Minibinder design against an Fe2OG dioxygenase domain-containing protein

The binder covers a target surface where strands and loops lie beside a short helix, forming a largely nonpolar patch bordered by charged side chains. The starting design is a helical minibinder of 94 residues that meets this surface mainly through its second and fifth helices. All structures and binding effects here are inferred by computation, and none has been observed experimentally.

Target sequence: METPVPGLLLYPDFISEAMEAELIQEIDHQTWVVDYDRRLQYYGYRNELEKPYSLIPFPVPMPLLIHQLSENLVEQHIVSIPPDQVIINEYAPGEGLRPHKDRNYFENQICGVNLGSGCIMRFIKIAGGDVVDVEVPRRSVYVMQDDARYKWNHSIPPRKKDMVEGQVKHRGRRLSITYRKVILKKVKPLNPEGKVAKMLQEHFPNHVNTK

Starting binder sequence: SDWRREAARLARRFKRMSGQQVLIELFIILYRSDPDDDEDLAEFLRFAIQALRRSNPDREREIEEIARLASRGDYDGALRALLRLIRDVLEKPS

Co-folded model of the target and the binder:
């Protein structure tokens, strides 16, 4: 479904209540790390936190239900390319996300899944500064592509409550699944003549960039 | 090679990490640092074996194979065995 932000598509109620519960249980059985002052999980690739910013292979496969959801998203034509990175983010009430674009080492479509709680996402047009707030409800899927991916910054205002259509909605614990397709040639390259790089390529041929 | 700095960061966090997390961090160190010469490899392998013995007690046979190869000066063989262990643990379906 189209939104007021060009290239932002929203699919309310895509995730059933039963599937949401199973997804949260699967996620909560996995190991958490703390980056960006919040709990995260990485699958496929990890974002570097220090300059120069890049992707490093993180050859932990998606958990079963998260993988099956990605297959369903492709089958239903919500995304056009099977994703190969997943990041799970945990947000408590009051936690937000500063305005940004996703980095240029990902393909066009960025797909997000909202579990446990919804929130307002704030989109800020880079040229001219127009601001559009879009609710992403609990159990919804959204896709940022084209203008929404490249010409708008997106953010989550750091609030405990949102005003949606004249109603106050209290934020709860929110788990965000973000599916991305990595541009392999933009992954941190290894020297193809290096001994360790060659052995890494032999053991992890689908993850490493040797140029 | 900058692997010693990365290994020191890992060692300070070690008690709070699962066995899988230690394997992931060893992979990242290898990816970033490429310890190529035999002295660096030997020292890295001593660090990795010590870290794995503590963090992955259920993997004793695999870890001791790595250690046996390294003790004979077969650092390439030890590194390949380490990479096989990392792959086997990280790429198995959960």

Each trial applies its swaps to the parent, the best design up to that point. Residues belong to the binder unless marked as the target's.

Trial 1. With p.Arg9His and p.Ile86Leu, the predicted interface is likely far worse than the parent's, and both swaps are dropped. Position 9, in helix 1, has no steady target contact either way. In helix 5, Ile86 rests against target Phe204, a contact that leucine does not keep and that Phe27 also loses. Moving the side chain's branch point may loosen the packing around this ring, although the two swaps cannot be judged separately.

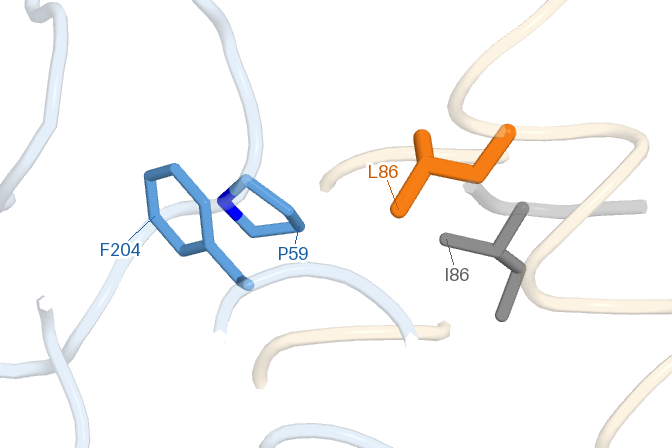
The p.Ile86Leu swap near target Pro59 and Phe204, with the old side chain in gray, the new one in orange and target residues in blue. The close-ups each come from a single predicted structure, whose polar contacts are dashed; the text counts only contacts that most of the models share.

Trial 2. It would seem that p.Glu6Lys, p.Phe27Tyr and p.Ser94Gln leave predicted affinity higher, and this variant becomes the parent. In helix 2, Tyr27 retains phenylalanine's packing against target Pro59, Leu200 and Phe204 and adds a hydrogen bond to the backbone of target Pro57. Tyrosine suits a nonpolar site with an available backbone partner. Lys6 forms a salt bridge with target Glu50, which glutamate would tend to repel, and Arg9 joins it. At the chain's end, Gln94 reaches target Gln30 where serine had no steady contact. Any of the three could contribute.

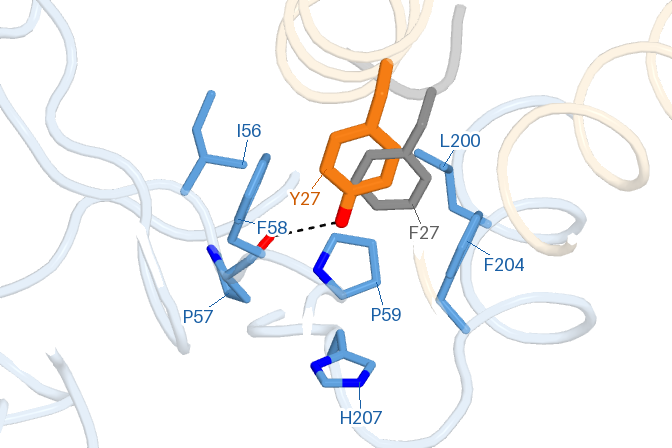
The p.Phe27Tyr swap among target Ile56, Pro57, Phe58, Pro59, Leu200 and Phe204.

Trial 3. The variant with p.Tyr27Lys and p.Arg80Leu shows sharply reduced binding in the model and is set aside. Lys27 still hydrogen-bonds to the backbone of target Pro57 but gives up all the ring's packing, so that bond alone appears insufficient. In helix 5, Leu80 stays against target Met199 and His203 and adds Phe204, but cannot keep arginine's salt bridge to target Glu202. Both losses plausibly matter.

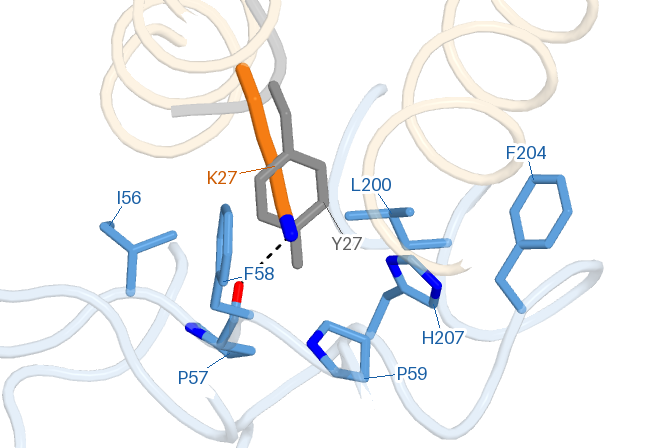
The p.Tyr27Lys swap beside target Pro57, Phe58, Pro59, Leu200 and Phe204.

Trial 4. For p.Tyr27Ala, p.Leu41Phe and p.Ile86Arg, the computed interface is likely much poorer, so the parent stays. The variant has no reliable placement on the target, leaving only the old contacts to reason from. Leu41, in helix 3, only grazes target Lys195, as Ile86 does target Phe204. Removing the extensively packed Tyr27 ring is the natural suspect, though the added bulk or charge could also interfere.

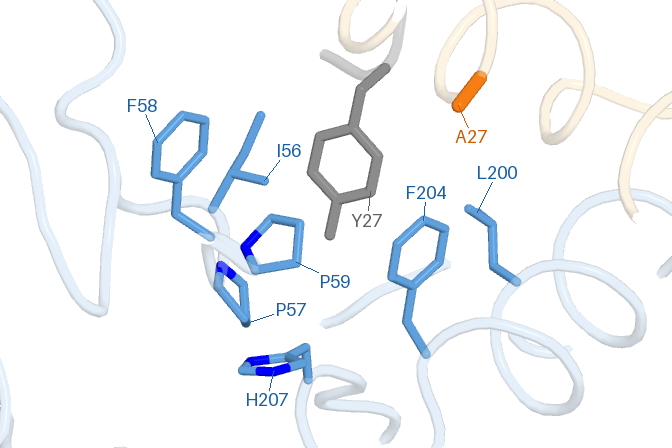
The p.Tyr27Ala swap, with the variant superimposed on the earlier design's pose, near target Pro57, Pro59, Leu200 and Phe204.

Trial 5. Together, p.Leu83Ile and p.Glu91Ser appear to leave predicted affinity far lower, and neither is kept. Both lie in helix 5. Ile83 preserves leucine's contacts with target Met199 and His203 and adds Leu200, while Ser91 trades packing on target Pro59 for a hydrogen bond to its backbone. Arg80 loses its packing on target His203. Isoleucine and serine favor helices less than the residues they replace, but the contacts do not explain so large a drop.

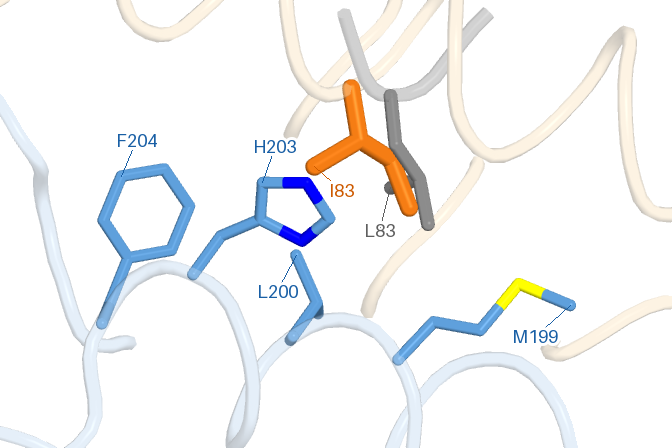
The p.Leu83Ile swap facing target Met199, Leu200, His203 and Phe204.

Trial 6. The variant with p.Ile28Ala and p.Leu30Ala shows essentially unchanged binding in the model, and the parent is retained. In helix 2, Ile28 packs against target Arg46 and Ile56, and Leu30 against target Val196; the alanines scarcely reach these partners. Gln21 and Ile24 make new contacts around target Thr31 to Val33, which may compensate. A visible hydrophobic contact is not necessarily an essential one.

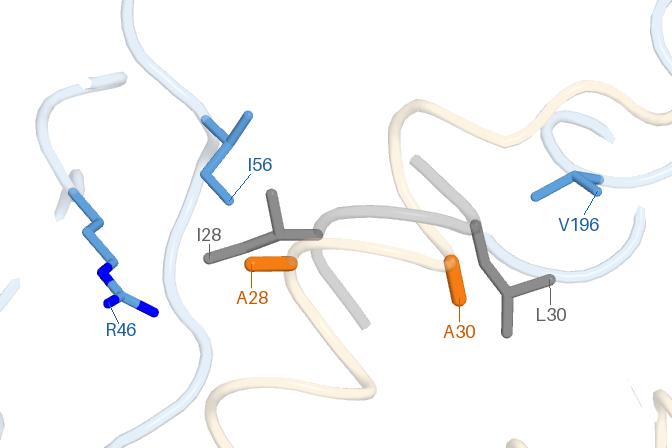
The p.Ile28Ala and p.Leu30Ala swaps near target Arg46, Ile56 and Val196.

Trial 7. With p.Leu30Trp and p.Asp76Pro, the predicted interface is likely far worse, and both are discarded. No dependable bound arrangement emerges. Tryptophan may be too large for the space beside target Val196, where leucine and alanine are both accommodated. Proline could distort helix 5, and it removes the carboxylate with which Asp76 pairs with target Lys195. Either could account for the result.

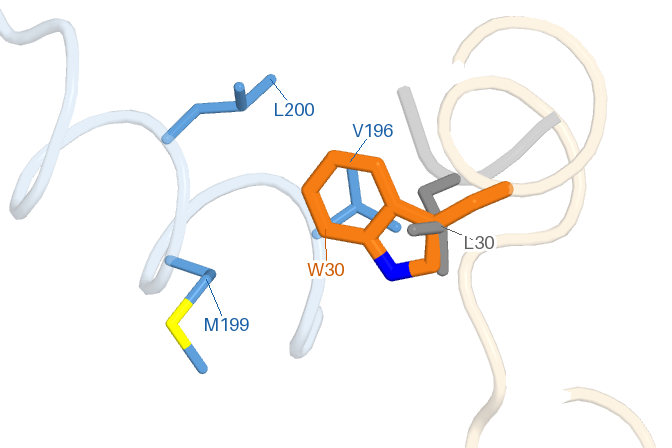
The p.Leu30Trp swap beside target Val196, Met199 and Leu200.

Trial 8. It would seem that p.Gln20Phe and p.Glu91Leu leave predicted affinity about where it was, so the parent stands. In helix 2, Phe20 loses glutamine's hydrogen bond to target Thr31 but packs on Thr31 and Val33. Leu91 holds the contact with target Pro59 and adds His207. Extra nonpolar surface at these edges brings no net gain, perhaps because it costs polar interactions.

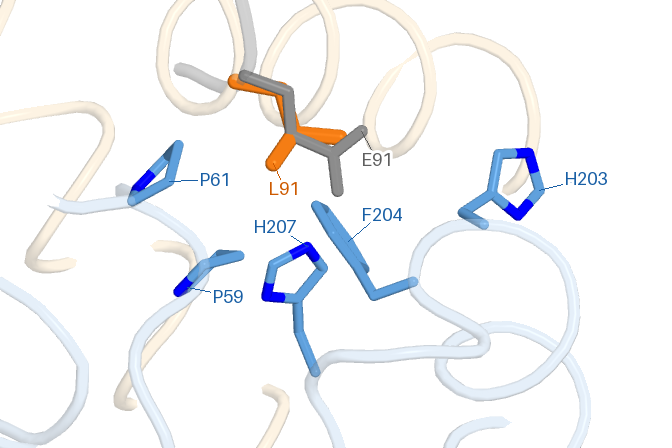
The p.Glu91Leu swap near target Pro59, Pro61, His203, Phe204 and His207.

Trial 9. The variant with p.Lys6Glu, p.Glu25Ser and p.Gln94Arg shows greatly reduced binding in the model and is not carried forward. None of the new residues has a steady target contact. Lys6 and neighboring Arg9 both lose their salt bridges to target Glu50, position 25 in helix 2 loses its bridge to target Arg46, and position 94 leaves target Gln30. Weaker charge complementarity is a reasonable explanation, without singling out one swap.

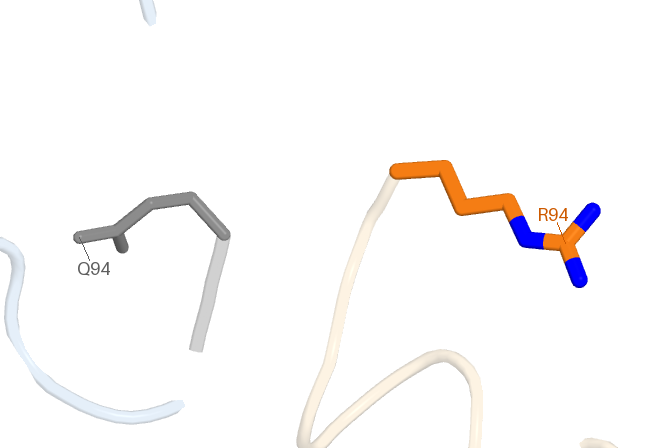
The p.Gln94Arg swap, with the old binder superimposed on the new pose and no target residue near enough to draw.

Trial 10. For p.Pro35Ile and p.Leu79Met, the computed interface is likely better, and the variant becomes the parent. Each keeps its partner: loop residue 35 rests on target Val196, and position 79 in helix 5 on target Met199. Nearby, Leu83 gains target Leu200 and Arg80 gains a backbone hydrogen bond with target His203. A freer loop or the more flexible methionine may help the binder settle against the target helix, but the direct contacts reveal little.

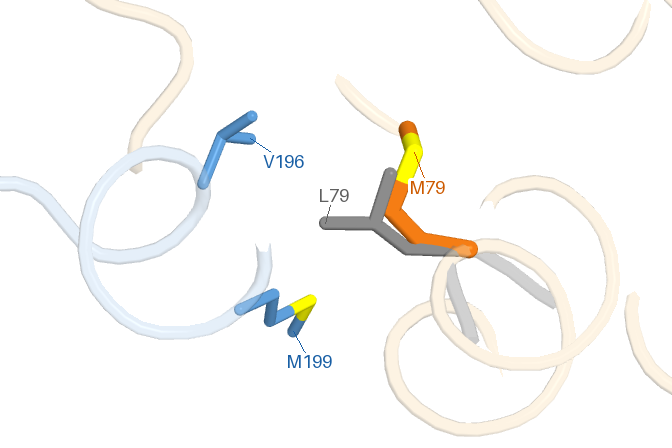
The p.Leu79Met swap next to target Val196 and Met199.

Trial 11. Together, p.Lys6Arg and p.Leu45Phe appear to leave predicted affinity lower, and both are dropped. Lys6 is only in marginal contact with target Glu50 in this parent, whereas Arg6 forms a salt bridge with target Glu48. Position 45, in helix 3, has no steady target contact before or after. Meanwhile, Arg32 in helix 2 loses its hydrogen bonds to the backbone of target Leu55 and Lys188, though it gains one to target Ser54. That rearrangement may outweigh the new bridge.

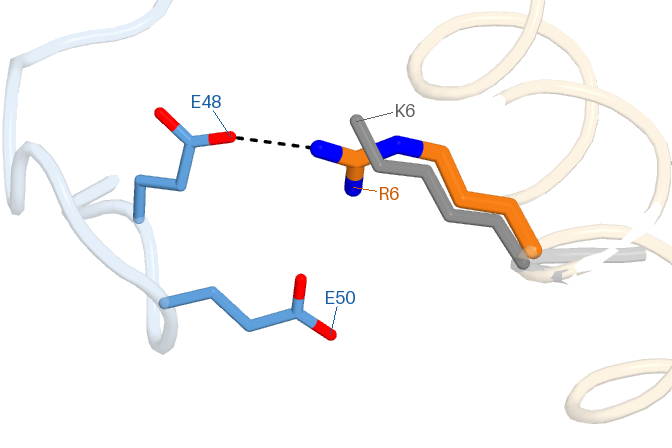
The p.Lys6Arg swap near target Glu48 and Glu50.

Trial 12. The variant with p.Ser33Glu and p.Met79Glu shows reduced binding in the model and is set aside. Loop residue 33 loses its faint contact with target Val196. Glu79 leaves target Met199 to form a salt bridge with target Lys195, and the binder shifts on the surface. The charge pair seems a poor exchange for the nonpolar packing that leucine or methionine supplies here, though Glu33 may share responsibility.

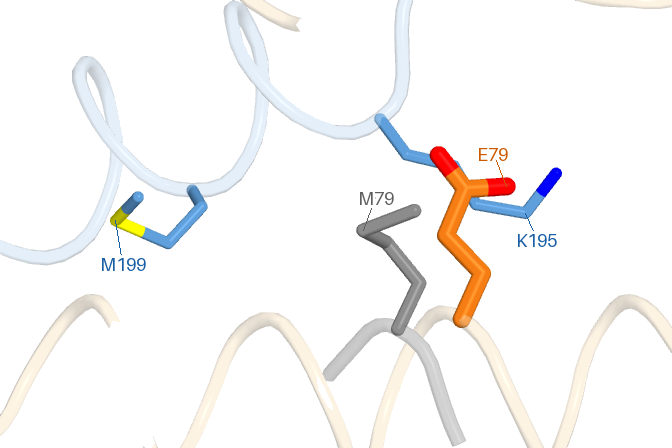
The p.Met79Glu swap beside target Lys195 and Met199.

Trial 13. With p.Gln20Arg, p.Ile24Gln and p.Arg72Ala, the predicted interface is likely better, and all three are carried forward. Arg20 gives up the hydrogen bond to target Thr31 and only brushes Thr31 and Val60. Gln24, also in helix 2, packs on target Phe58 as isoleucine does. Position 72, in helix 4, has no steady target contact in either form. Any benefit may be indirect: Gln21 gains a hydrogen bond to the backbone of target Trp32, and Asp38 regains a salt bridge with target Lys195.

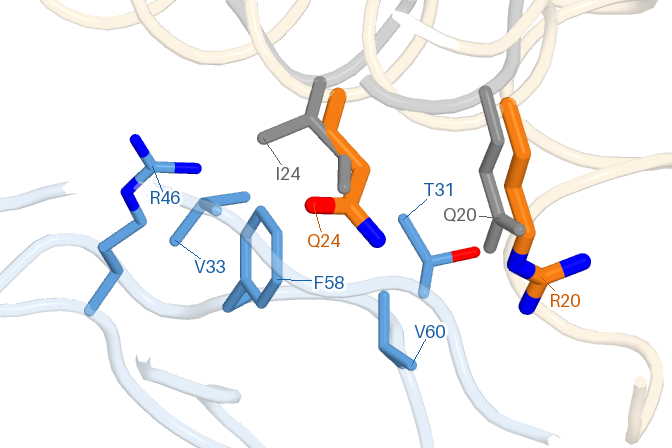
The p.Ile24Gln and p.Gln20Arg swaps near target Thr31, Val33, Arg46, Phe58 and Val60.

Trial 14. It would seem that p.Tyr27Gln, p.Arg32Lys and p.Leu83Ala leave predicted affinity far lower, so the parent stays. The model cannot place this variant with confidence. Glutamine lacks the ring that packs on target Phe58, Pro59, Leu200 and Phe204. Lysine keeps the charge suited to target Glu48 but lacks arginine's broad hydrogen-bonding group, and alanine probably cannot fill leucine's place against target Met199, Leu200 and His203. The individual costs remain unknown.

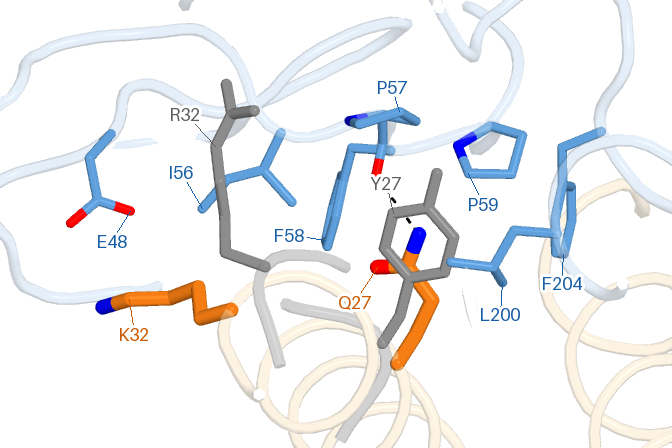
The p.Arg32Lys and p.Tyr27Gln swaps near target Glu48, Pro57, Phe58, Pro59, Leu200 and Phe204.

Trial 15. The variant with p.Arg32Ile, p.Asp76Trp and p.Leu83Tyr shows sharply reduced binding in the model and is discarded. Ile32 packs on target Ile56 and Lys188 but loses the salt bridge to target Glu48 and both hydrogen bonds to the target backbone. Trp76 keeps its packing but loses the bridge to target Lys195. Tyr83 contacts target Leu200 and Phe204, just as Tyr27 loses them, suggesting that the larger ring crowds its neighbor.

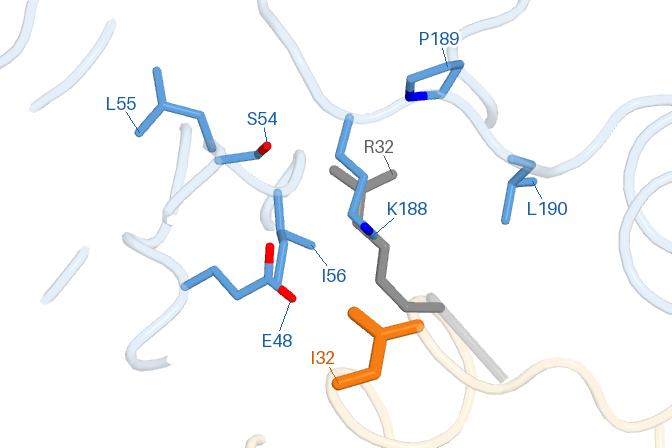
The p.Arg32Ile swap among target Glu48, Leu55, Ile56 and Lys188.

The best design is the variant from trial 13, which accumulates the swaps of trials 2, 10 and 13. It is predicted to bind far better than the starting design, with a confidently modelled interface.

Final binder sequence: SDWRRKAARLARRFKRMSGRQVLQELYIILYRSDIDDDEDLAEFLRFAIQALRRSNPDREREIEEIARLASAGDYDGAMRALLRLIRDVLEKPQ

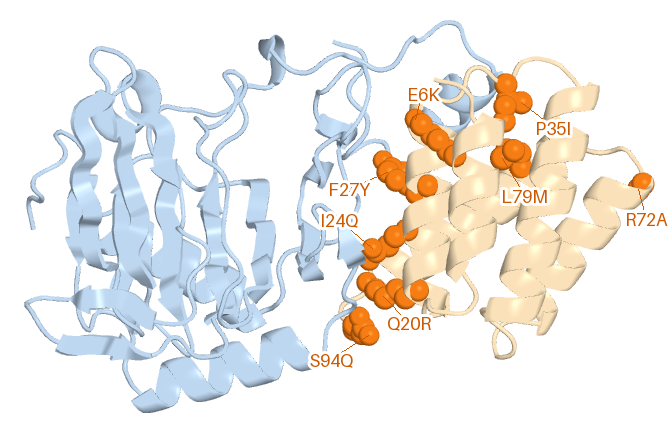
The whole final complex, with the target in pale blue, the binder in pale orange and side chains that differ from the start as orange spheres.

For this target, the predictions favor an aromatic residue at binder position 27, preferably a tyrosine that packs among target Phe58, Pro59, Leu200 and Phe204 while hydrogen-bonding to the Pro57 backbone. Along the target helix, they favor nonpolar side chains of moderate size: Met79, Leu83 and Ile86. Around this center, they favor matched charges: Arg32 with target Glu48 and the nearby backbone, Glu25 with target Arg46, Asp76 with target Lys195, Arg80 with target Glu202, and basic helix 1 residues toward target Glu50. Positions 20 and 91 appear more permissive, and 28 and 30 tolerate alanine.

The predictions argue against losing the ring at 27, adding bulk at 30 or 83, placing proline at 76, making 79 acidic, or trading the established salt bridges for nonpolar contacts. Every swap was tested alongside others, so these preferences are inferences from combinations.